The target is a SnoaL-like domain-containing protein from Actinomycetes: MTDNTAHPRPDLPFDQRLQYLADRVEIQDLMVRYALGQDLHQAGDNGVLEQWDTVFAPEATVDYSAAGGPPLKDIHYRVLVDVMRGSDGSMSGLLKWQHFQGVSAVDVDGDTAVARTQHLHTHKGGLDGQGWNLIETGFFVDRLVRRPEGWRIVHRTLEIIWMDSFPTV

The starting binder is a nanobody of 119 residues: EVQLVESGGGLVQPGGSLRLSCAASGFYFSVNYMSWVRQAPGKGLEWVATISPDGDSTDYVDSVKGRFTISRDNAKKSLYLQMNSLRAEDTAVYYCAKTFGPSRQITSRGQGTLVTVSS

Folding the sequences together gives this model.
């Protein structure tokens, strides 16, 4: 459920309001950089970590079990890249993809934060001359911490609301 | 590169049983959804069954429910289809397939193994 305490409050001192807004903008930039990590690196380009190493804390874990079941629960984000990408990965055989994300609902509490971000993920694939498209919708739920190098995600959960496919014409 | 090699097809009478096997290599088998699909003569590919990476979730096309069982052995990188109470309409080439997540969409398949059900 969305927590509405994420809104700026006009009764805060100016420097605290400024810091809160700066934190929200920085956290939103992390969500965008995550998506760019996937979308700037299409088939044959596995350079996801160029972006994701600046999004996730070094110890960060992810729960992508909604997409891949228990083997993808609470794994390191670099393990997720290993199992998704390359000729060995689950995304091998896909043609194109895009990971669109909305504006995040963010609740900042000192040096920690929680964020909920809507996602619309699209994948284009095909085999034996029969193309298909897949739409997946849902949320990312993130725990974040402030580090000397900036905000970082320490845990990300993928939630799926619905998923459906249709042929390419 | 993904390699999927099916075996266990053959000629069987209606009402009989057959067990198909698939040896997988060249990808992370234990983290992928796997499926069986089939192609009857002159027809397109039909999805038959899907199994989740850990084997805990299975799903089947209605026409085979109660008769076919999909299973996997992650240690042996193997996928199986136990087919019971076979019918003439089950005659097809059966393919082992790597599917993208729970979507049933195929990203790779093997060469197939022929199952013929006739008296």
């Amino acid at each position: 459920m969305t927590d509405n305490t994420a809104h700026p409050r006009p009764d805060l001192p100016f420097d605290q309001r400024l810091q809160y807004l700066a934190d929200r903008v920085e956290i939103q930039d992390l969500m965008v950089r995550y998506a760019l990590g996937q979308d700037l690196h299409q088939a044959g380009d596995n350079g996801v970590l160029e972006q994701w190493d600046t999004v996730f804390a070094p110890e960060a874990t992810v729960d992508y079990s909604a997409a891949g079941g228990p083997p993808l629960k609470d794994i390191h984000y670099r393990v997720l890249v290993d199992v998704m990408r390359g000729s060995d990965g689950s995304m091998s055989g896909l043609l194109k993809w895009q990971h669109f994300q909305g504006v995040s609902a963010v609740d900042v509490d000192g040096d920690t934060a929680v964020a909920r971000t809507q996602h619309l993920h699209t994948h284009k694939g095909g085999l034996d001359g029969q193309g298909w498209n897949l739409i997946e919708t849902g949320f990312f739920v993130d725990r974040l911490v402030r580090r000397p190098e900036g905000w970082r995600i320490v845990h990300r959960t993928l939630e799926i609301i619905w998923m459906d496919s249709f042929p390419t014409v | 590169e993904v390699q999927l090699v099916e075996s266990g097809g053959g000629l069987v009478q209606p009402g009989g049983s057959l067990r198909l096997s698939c040896a997988a290599s060249g990808f992370y088998f234990s983290v992928n959804y796997m499926s069986w699909v089939r192609q009857a003569p002159g027809k397109g590919l039909e999805w038959v069954a899907t199994i989740s990476p850990d084997g805990d979730s299975t799903d089947y096309v209605d026409s085979v429910k109660g008769r076919f069982t999909i299973s996997r052995d992650n240690a042996k990188k193997s996928l199986y289809l136990q087919m019971n109470s076979l019918r003439a309409e089950d005659t097809a080439v059966y393919y082992c397939a790597k599917t993208f997540g729970p979507s049933r969409q195929i990203t790779s398949r093997g060469q197939g193994t022929l199952v013929t059900v006739s008296s």

The site combines the target's helix and loop segments at Ala66 to Pro71 and Asp82 to Leu94 with a largely hydrophobic strand surface that includes Leu127, Trp132, Leu134 and Met163. Numbering runs sequentially along each chain, without an antibody scheme. All structures and outcomes here are computed predictions, and none has been measured.

## I106V

The binder's Ile106, in CDR3, rests against the target's Leu127, and valine shortens it by a carbon. The mutant scores about level with the starting design, which is kept. Val106 still reaches Leu127, so that carbon seems dispensable, although the binder's Phe100 loses contact with target Met91.

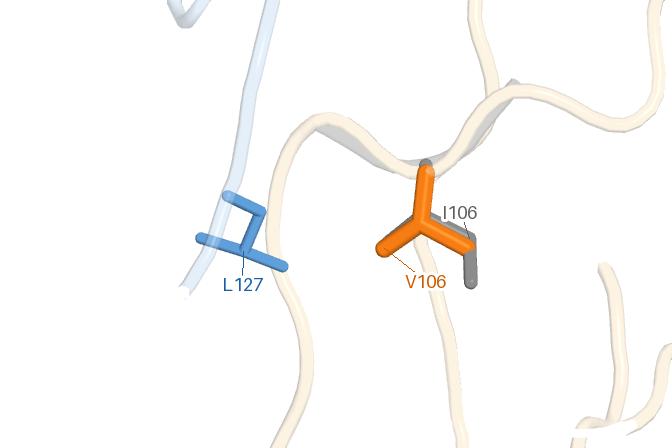
I106V beside Leu127, with the old side chain gray, the new one orange and the target blue. Dashes in these pictures mark polar contacts in a single prediction; only those that persist from model to model count as bonds in the text.

## Y33F

This substitution removes the hydroxyl from Tyr33, a CDR1 residue lying against target Gly68. The calculation shows no real preference, and tyrosine stays. Phe33 only grazes target Ala67, which suggests the hydroxyl contributes little.

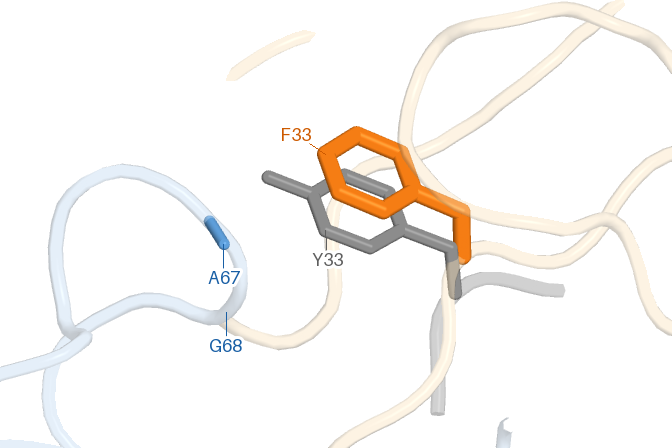
Y33F with target residues Ala67 and Gly68.

## P53T and Q105E

In CDR2, Pro53 contacts target Gly68 and Pro71. In CDR3, Gln105 lies against target Trp132 and Ser165, hydrogen bonding to the serine. The double mutant scores far below the start and cannot be placed reliably on the target. Losing proline's rigidity or partly burying a charge could each be responsible.

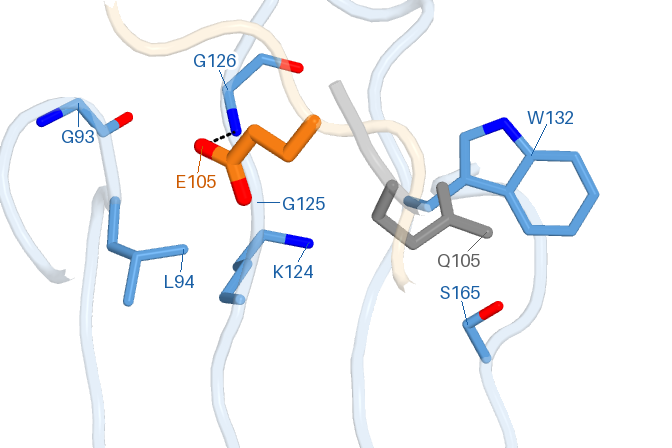
Q105E among target residues including Trp132 and Ser165.

## F100L

Leucine replaces CDR3's Phe100, whose ring nestles among the target's Met91, Leu94, His123, Trp132 and Leu134. The calculation strongly disfavors the mutant and finds no dependable binding mode. Leucine is hydrophobic too, but probably cannot fill this space as a broad, flat ring does.

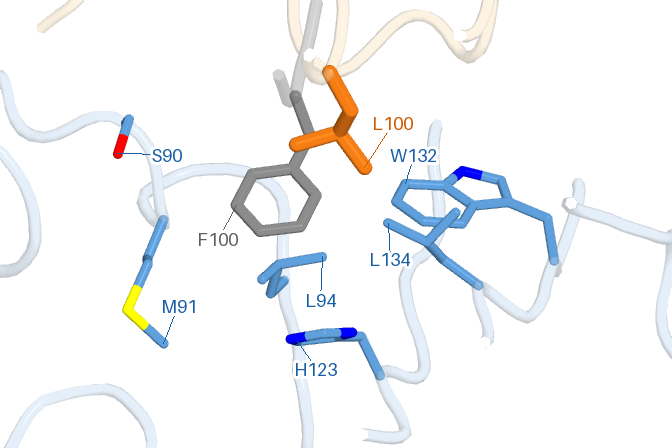
F100L surrounded by target Met91, Leu94, His123, Trp132 and Leu134.

## F100V

The same ring, set against target Trp132 and its neighbours, now gives way to the small, branched valine. This mutant scores far below the start, with its position uncertain. Together with the leucine result, that suggests size and shape matter here beyond hydrophobicity alone.

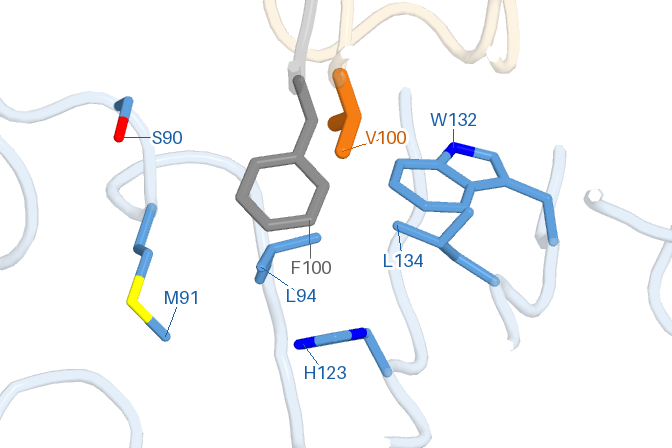
F100V with target residues including Leu94, Trp132 and Leu134.

## D54P and S108R

Asp54 in CDR2 touches target Pro70, while Ser108 in CDR3 just brushes target Leu127. Changing them to proline and arginine is disfavored by the calculation. No trustworthy complex emerges, so contacts cannot tell us whether a constrained backbone or a bulky new charge is the problem.

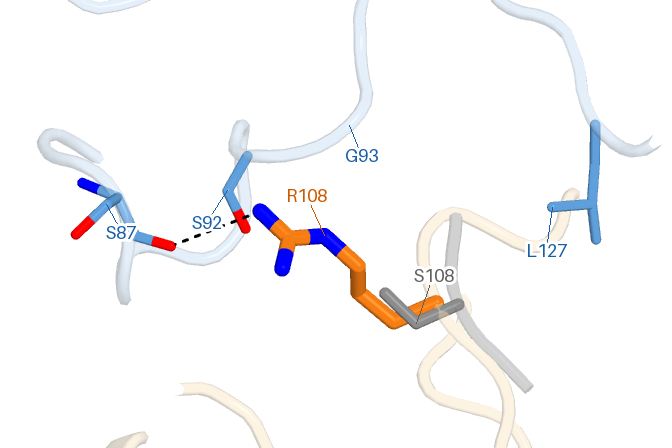
S108R with target Ser87, Ser92, Gly93 and Leu127.

## G26K and T107F

Both substitutions add bulk. Gly26 in CDR1 skims target Ser87 and Asp88, and Thr107 in CDR3 sits against target Gly93. The pair scores far below the start, with no settled placement. A phenyl ring may crowd the target loop, or CDR1 may need glycine's flexibility.

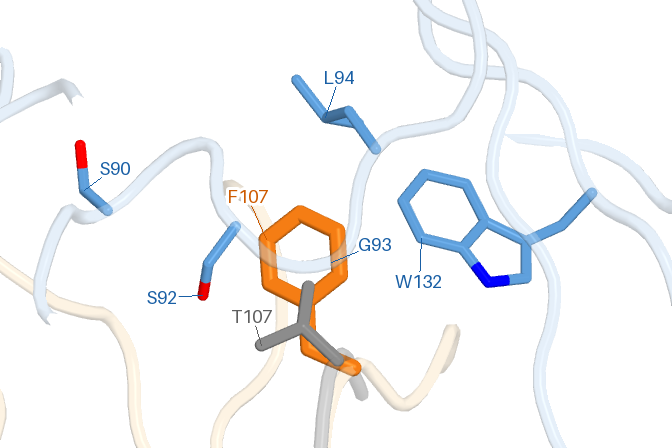
T107F near target Ser92, Gly93, Leu94 and Trp132.

## V31P and K98S

Val31 in CDR1 lightly touches target Pro71, Leu72 and Val83, while Lys98 in CDR3 hydrogen bonds to the backbone of target Ser92. The mutant is strongly disfavored, and its docking is unclear. Serine is probably too short to keep that bond, and proline may also distort CDR1.

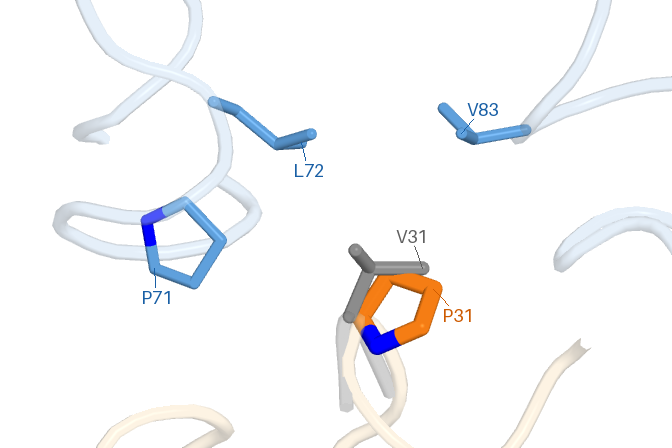
V31P laid onto the earlier design's pose, beside target Pro71, Leu72 and Val83.

## F27Y and Y33L

These substitutions alter CDR1's Phe27, which contacts target Asp88, and Tyr33, which contacts target Gly68. The mutant scores below the start and yields no reliable geometry. Since phenylalanine is tolerated at position 33, losing the ring might matter, but the added hydroxyl at 27 could equally be the cause.

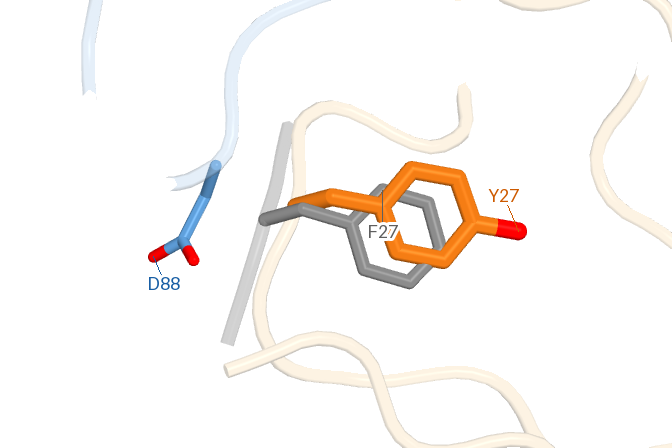
F27Y next to target Asp88.

## D54M

The binder's Asp54, beside target Pro70, becomes a longer, uncharged methionine. The calculation disfavors it, leaving the start as the best design so far. There is no credible complex to inspect, though a preference for a short polar residue would fit both mutants at this position.

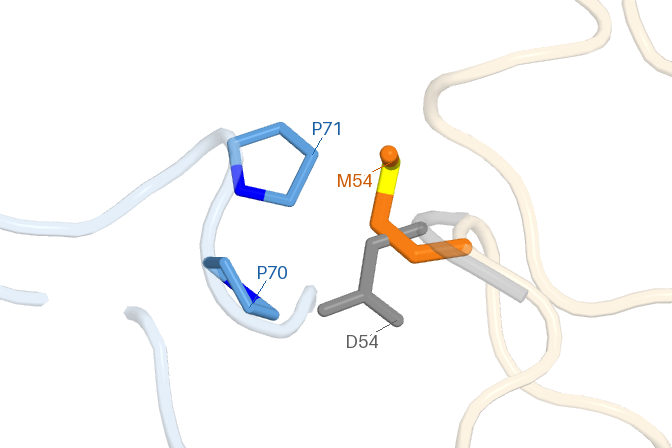
D54M with target Pro70 and Pro71.

## P102K

Pro102 in CDR3 contacts target Ala67 and Met163. With lysine in its place, the mutant scores above the start and becomes the best design so far. Lys102 keeps the Met163 contact and adds a hydrogen bond to the backbone of target Ala66. The likely advantage is a flexible side chain that offers both a hydrocarbon stem and a hydrogen bond donor, which proline lacks.

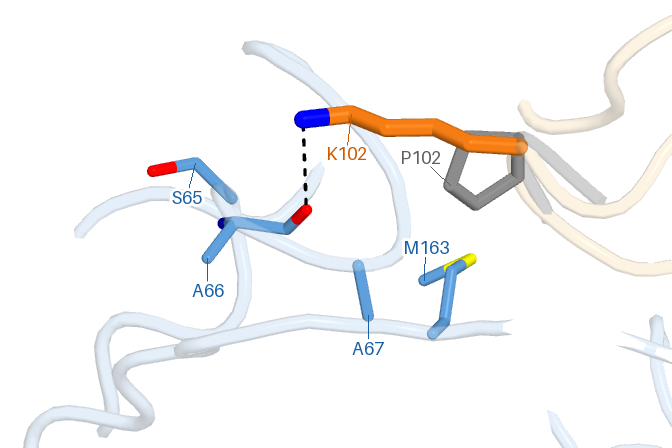
P102K with target Ser65, Ala66, Ala67 and Met163.

## Y28F

Tyr28 in CDR1 leans on target Val83 and Asp88, and its backbone hydrogen bonds to that of Asp88. Without the hydroxyl, the mutant scores below the best design so far. Phe28 preserves all those interactions, so the contacts do not explain the drop.

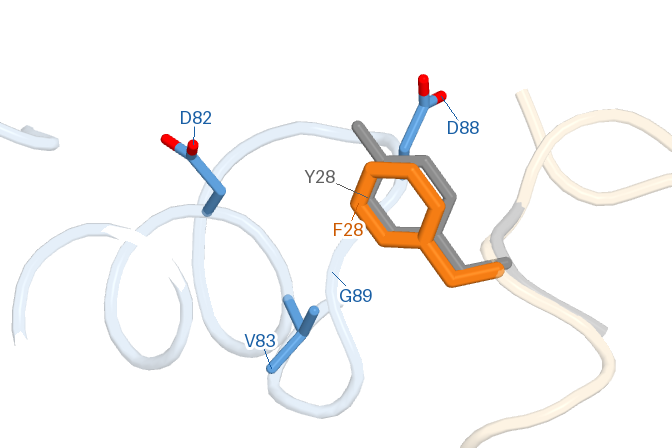
Y28F with target Asp82, Val83, Asp88 and Gly89.

## I106E

Glutamate replaces the binder's Ile106, which here touches target Leu127 and hydrogen bonds through its backbone to target Trp132. The calculation strongly disfavors this mutant and cannot position it with confidence. Given that valine is tolerated, the likely trouble is a charge facing a hydrophobic surface.

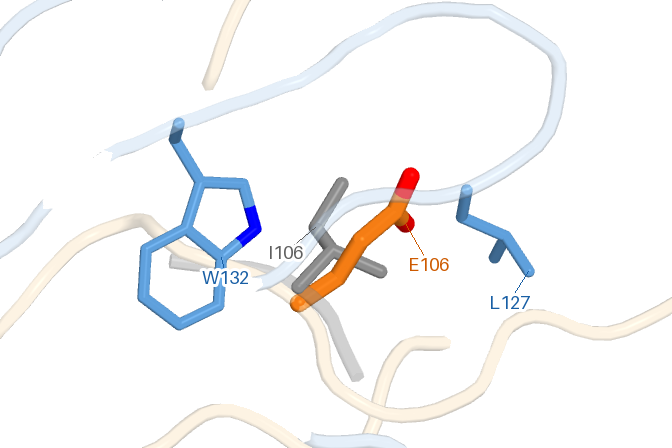
I106E laid onto the earlier design's pose, beside target Leu127 and Trp132.

## Y28H and K98R

The binder's Tyr28 lies against target Val83 and Asp88, while its Lys98 now hydrogen bonds to target Ser90 and Ser92. With histidine and arginine substituted, the mutant scores far above the best design so far, and both are carried forward alongside Lys102.

His28 still touches Val83 and Asp88, and trades the backbone bond with Asp88 for a hydrogen bond to the backbone of target Asp82. Arg98 bonds to target Ser92 and the backbone of Gly89. Elsewhere, the binder's Lys102 gains a backbone-to-backbone bond with target Ala67, and its Phe100 loses target Met91. Both new side chains plausibly suit exposed backbone carbonyls, but their contributions cannot be separated.

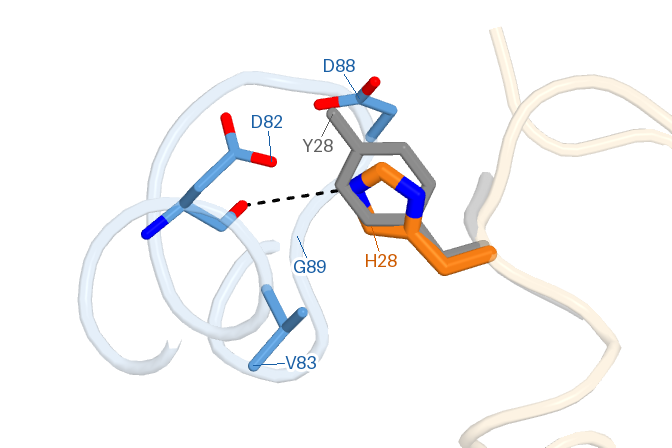
Y28H with target Asp82, Val83, Asp88 and Gly89.

## R98Y

Tyrosine takes the place of the binder's Arg98, the hydrogen bond partner of target Gly89 and Ser92. The mutant is heavily disfavored, with no convincing binding mode. A rigid ring probably cannot reach into this loop as the flexible, positively charged arginine and lysine do.

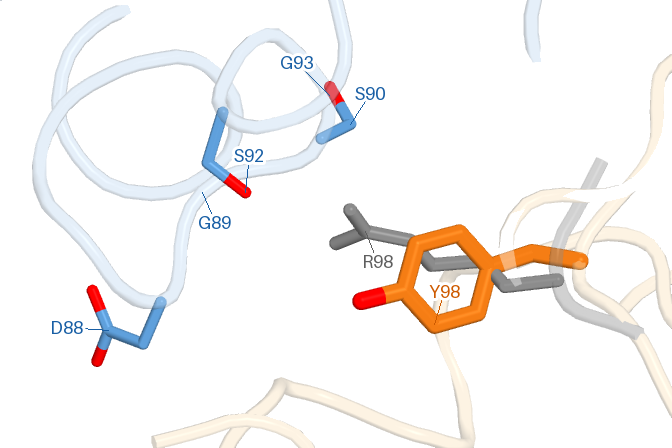
R98Y laid onto the earlier design's pose, near target Gly89, Ser90 and Ser92.

## Q105Y

The binder's Gln105 fits against target Trp132 and hydrogen bonds to target Ser165. A tyrosine here scores far below the best design so far, and the complex becomes uncertain. This and the earlier glutamate mutant are consistent with a spot that suits a slim, neutral amide.

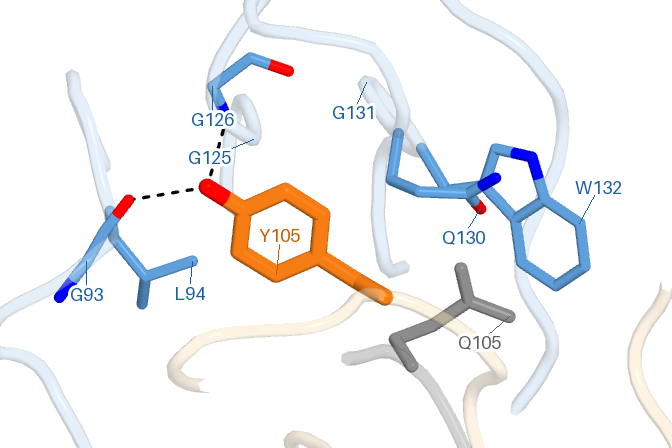
Q105Y among target residues including Leu94, Gly125 and Trp132.

## G101I

Gly101 in CDR3 has no side chain and scarcely reaches target Ala67. Isoleucine is favored by the calculation and joins the best design so far. Ile101 contacts target Ala67, Leu134 and Met163, apparently filling vacant hydrophobic space, and the binder's Ile106 settles back against target Leu127.

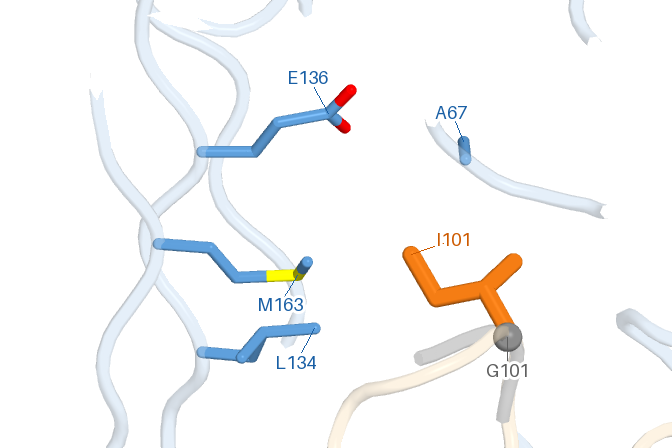
G101I with target Ala67, Leu134, Glu136 and Met163.

## H28Y and K102P

Both substitutions restore starting residues. The binder's His28 now rests on target Asp88, while its Lys102 bonds to the backbones of target Ala66 and Ala67 and touches Met163. The mutant scores far below the best design so far and is dropped. Tyr28 recovers its original contacts, but Pro102 keeps only Met163. The lost hydrogen bonds probably matter, though removing histidine may contribute too.

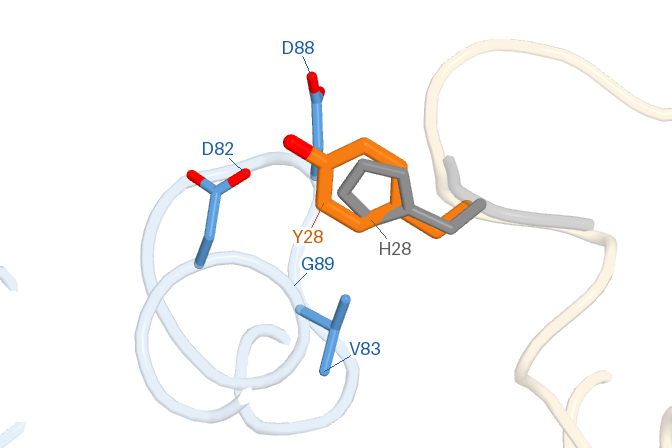
H28Y with target Asp82, Val83, Asp88 and Gly89.

## What the predictions favor

The overall best design carries Y28H, K98R, G101I and P102K, scores far above the start and has a confidently predicted interface: EVQLVESGGGLVQPGGSLRLSCAASGFHFSVNYMSWVRQAPGKGLEWVATISPDGDSTDYVDSVKGRFTISRDNAKKSLYLQMNSLRAEDTAVYYCARTFIKSRQITSRGQGTLVTVSS

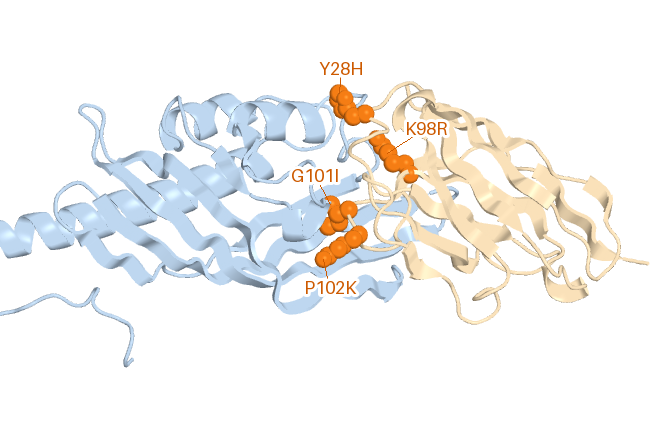
The whole final complex, with the target pale blue, the binder pale orange and side chains that differ from the start as orange spheres.

CDR3 carries most of the modelled interface. Against the target's strands, the predictions favor an aromatic ring at binder position 100, a branched hydrophobic side chain at 101, glutamine at 105, and isoleucine or valine at 106. Toward the target's exposed backbone, they favor hydrogen bond donors: lysine at 102, and arginine at 98 together with histidine at 28 in CDR1. Position 33 accepts tyrosine or phenylalanine.

The predictions argue against smaller aliphatic residues at 100, a negative charge at 106, tyrosine at 98 or 105, phenylalanine at 28 and methionine at 54. New prolines in CDR1 or CDR2 and a bulky ring at 107 also deserve caution, although that evidence comes only from double mutants.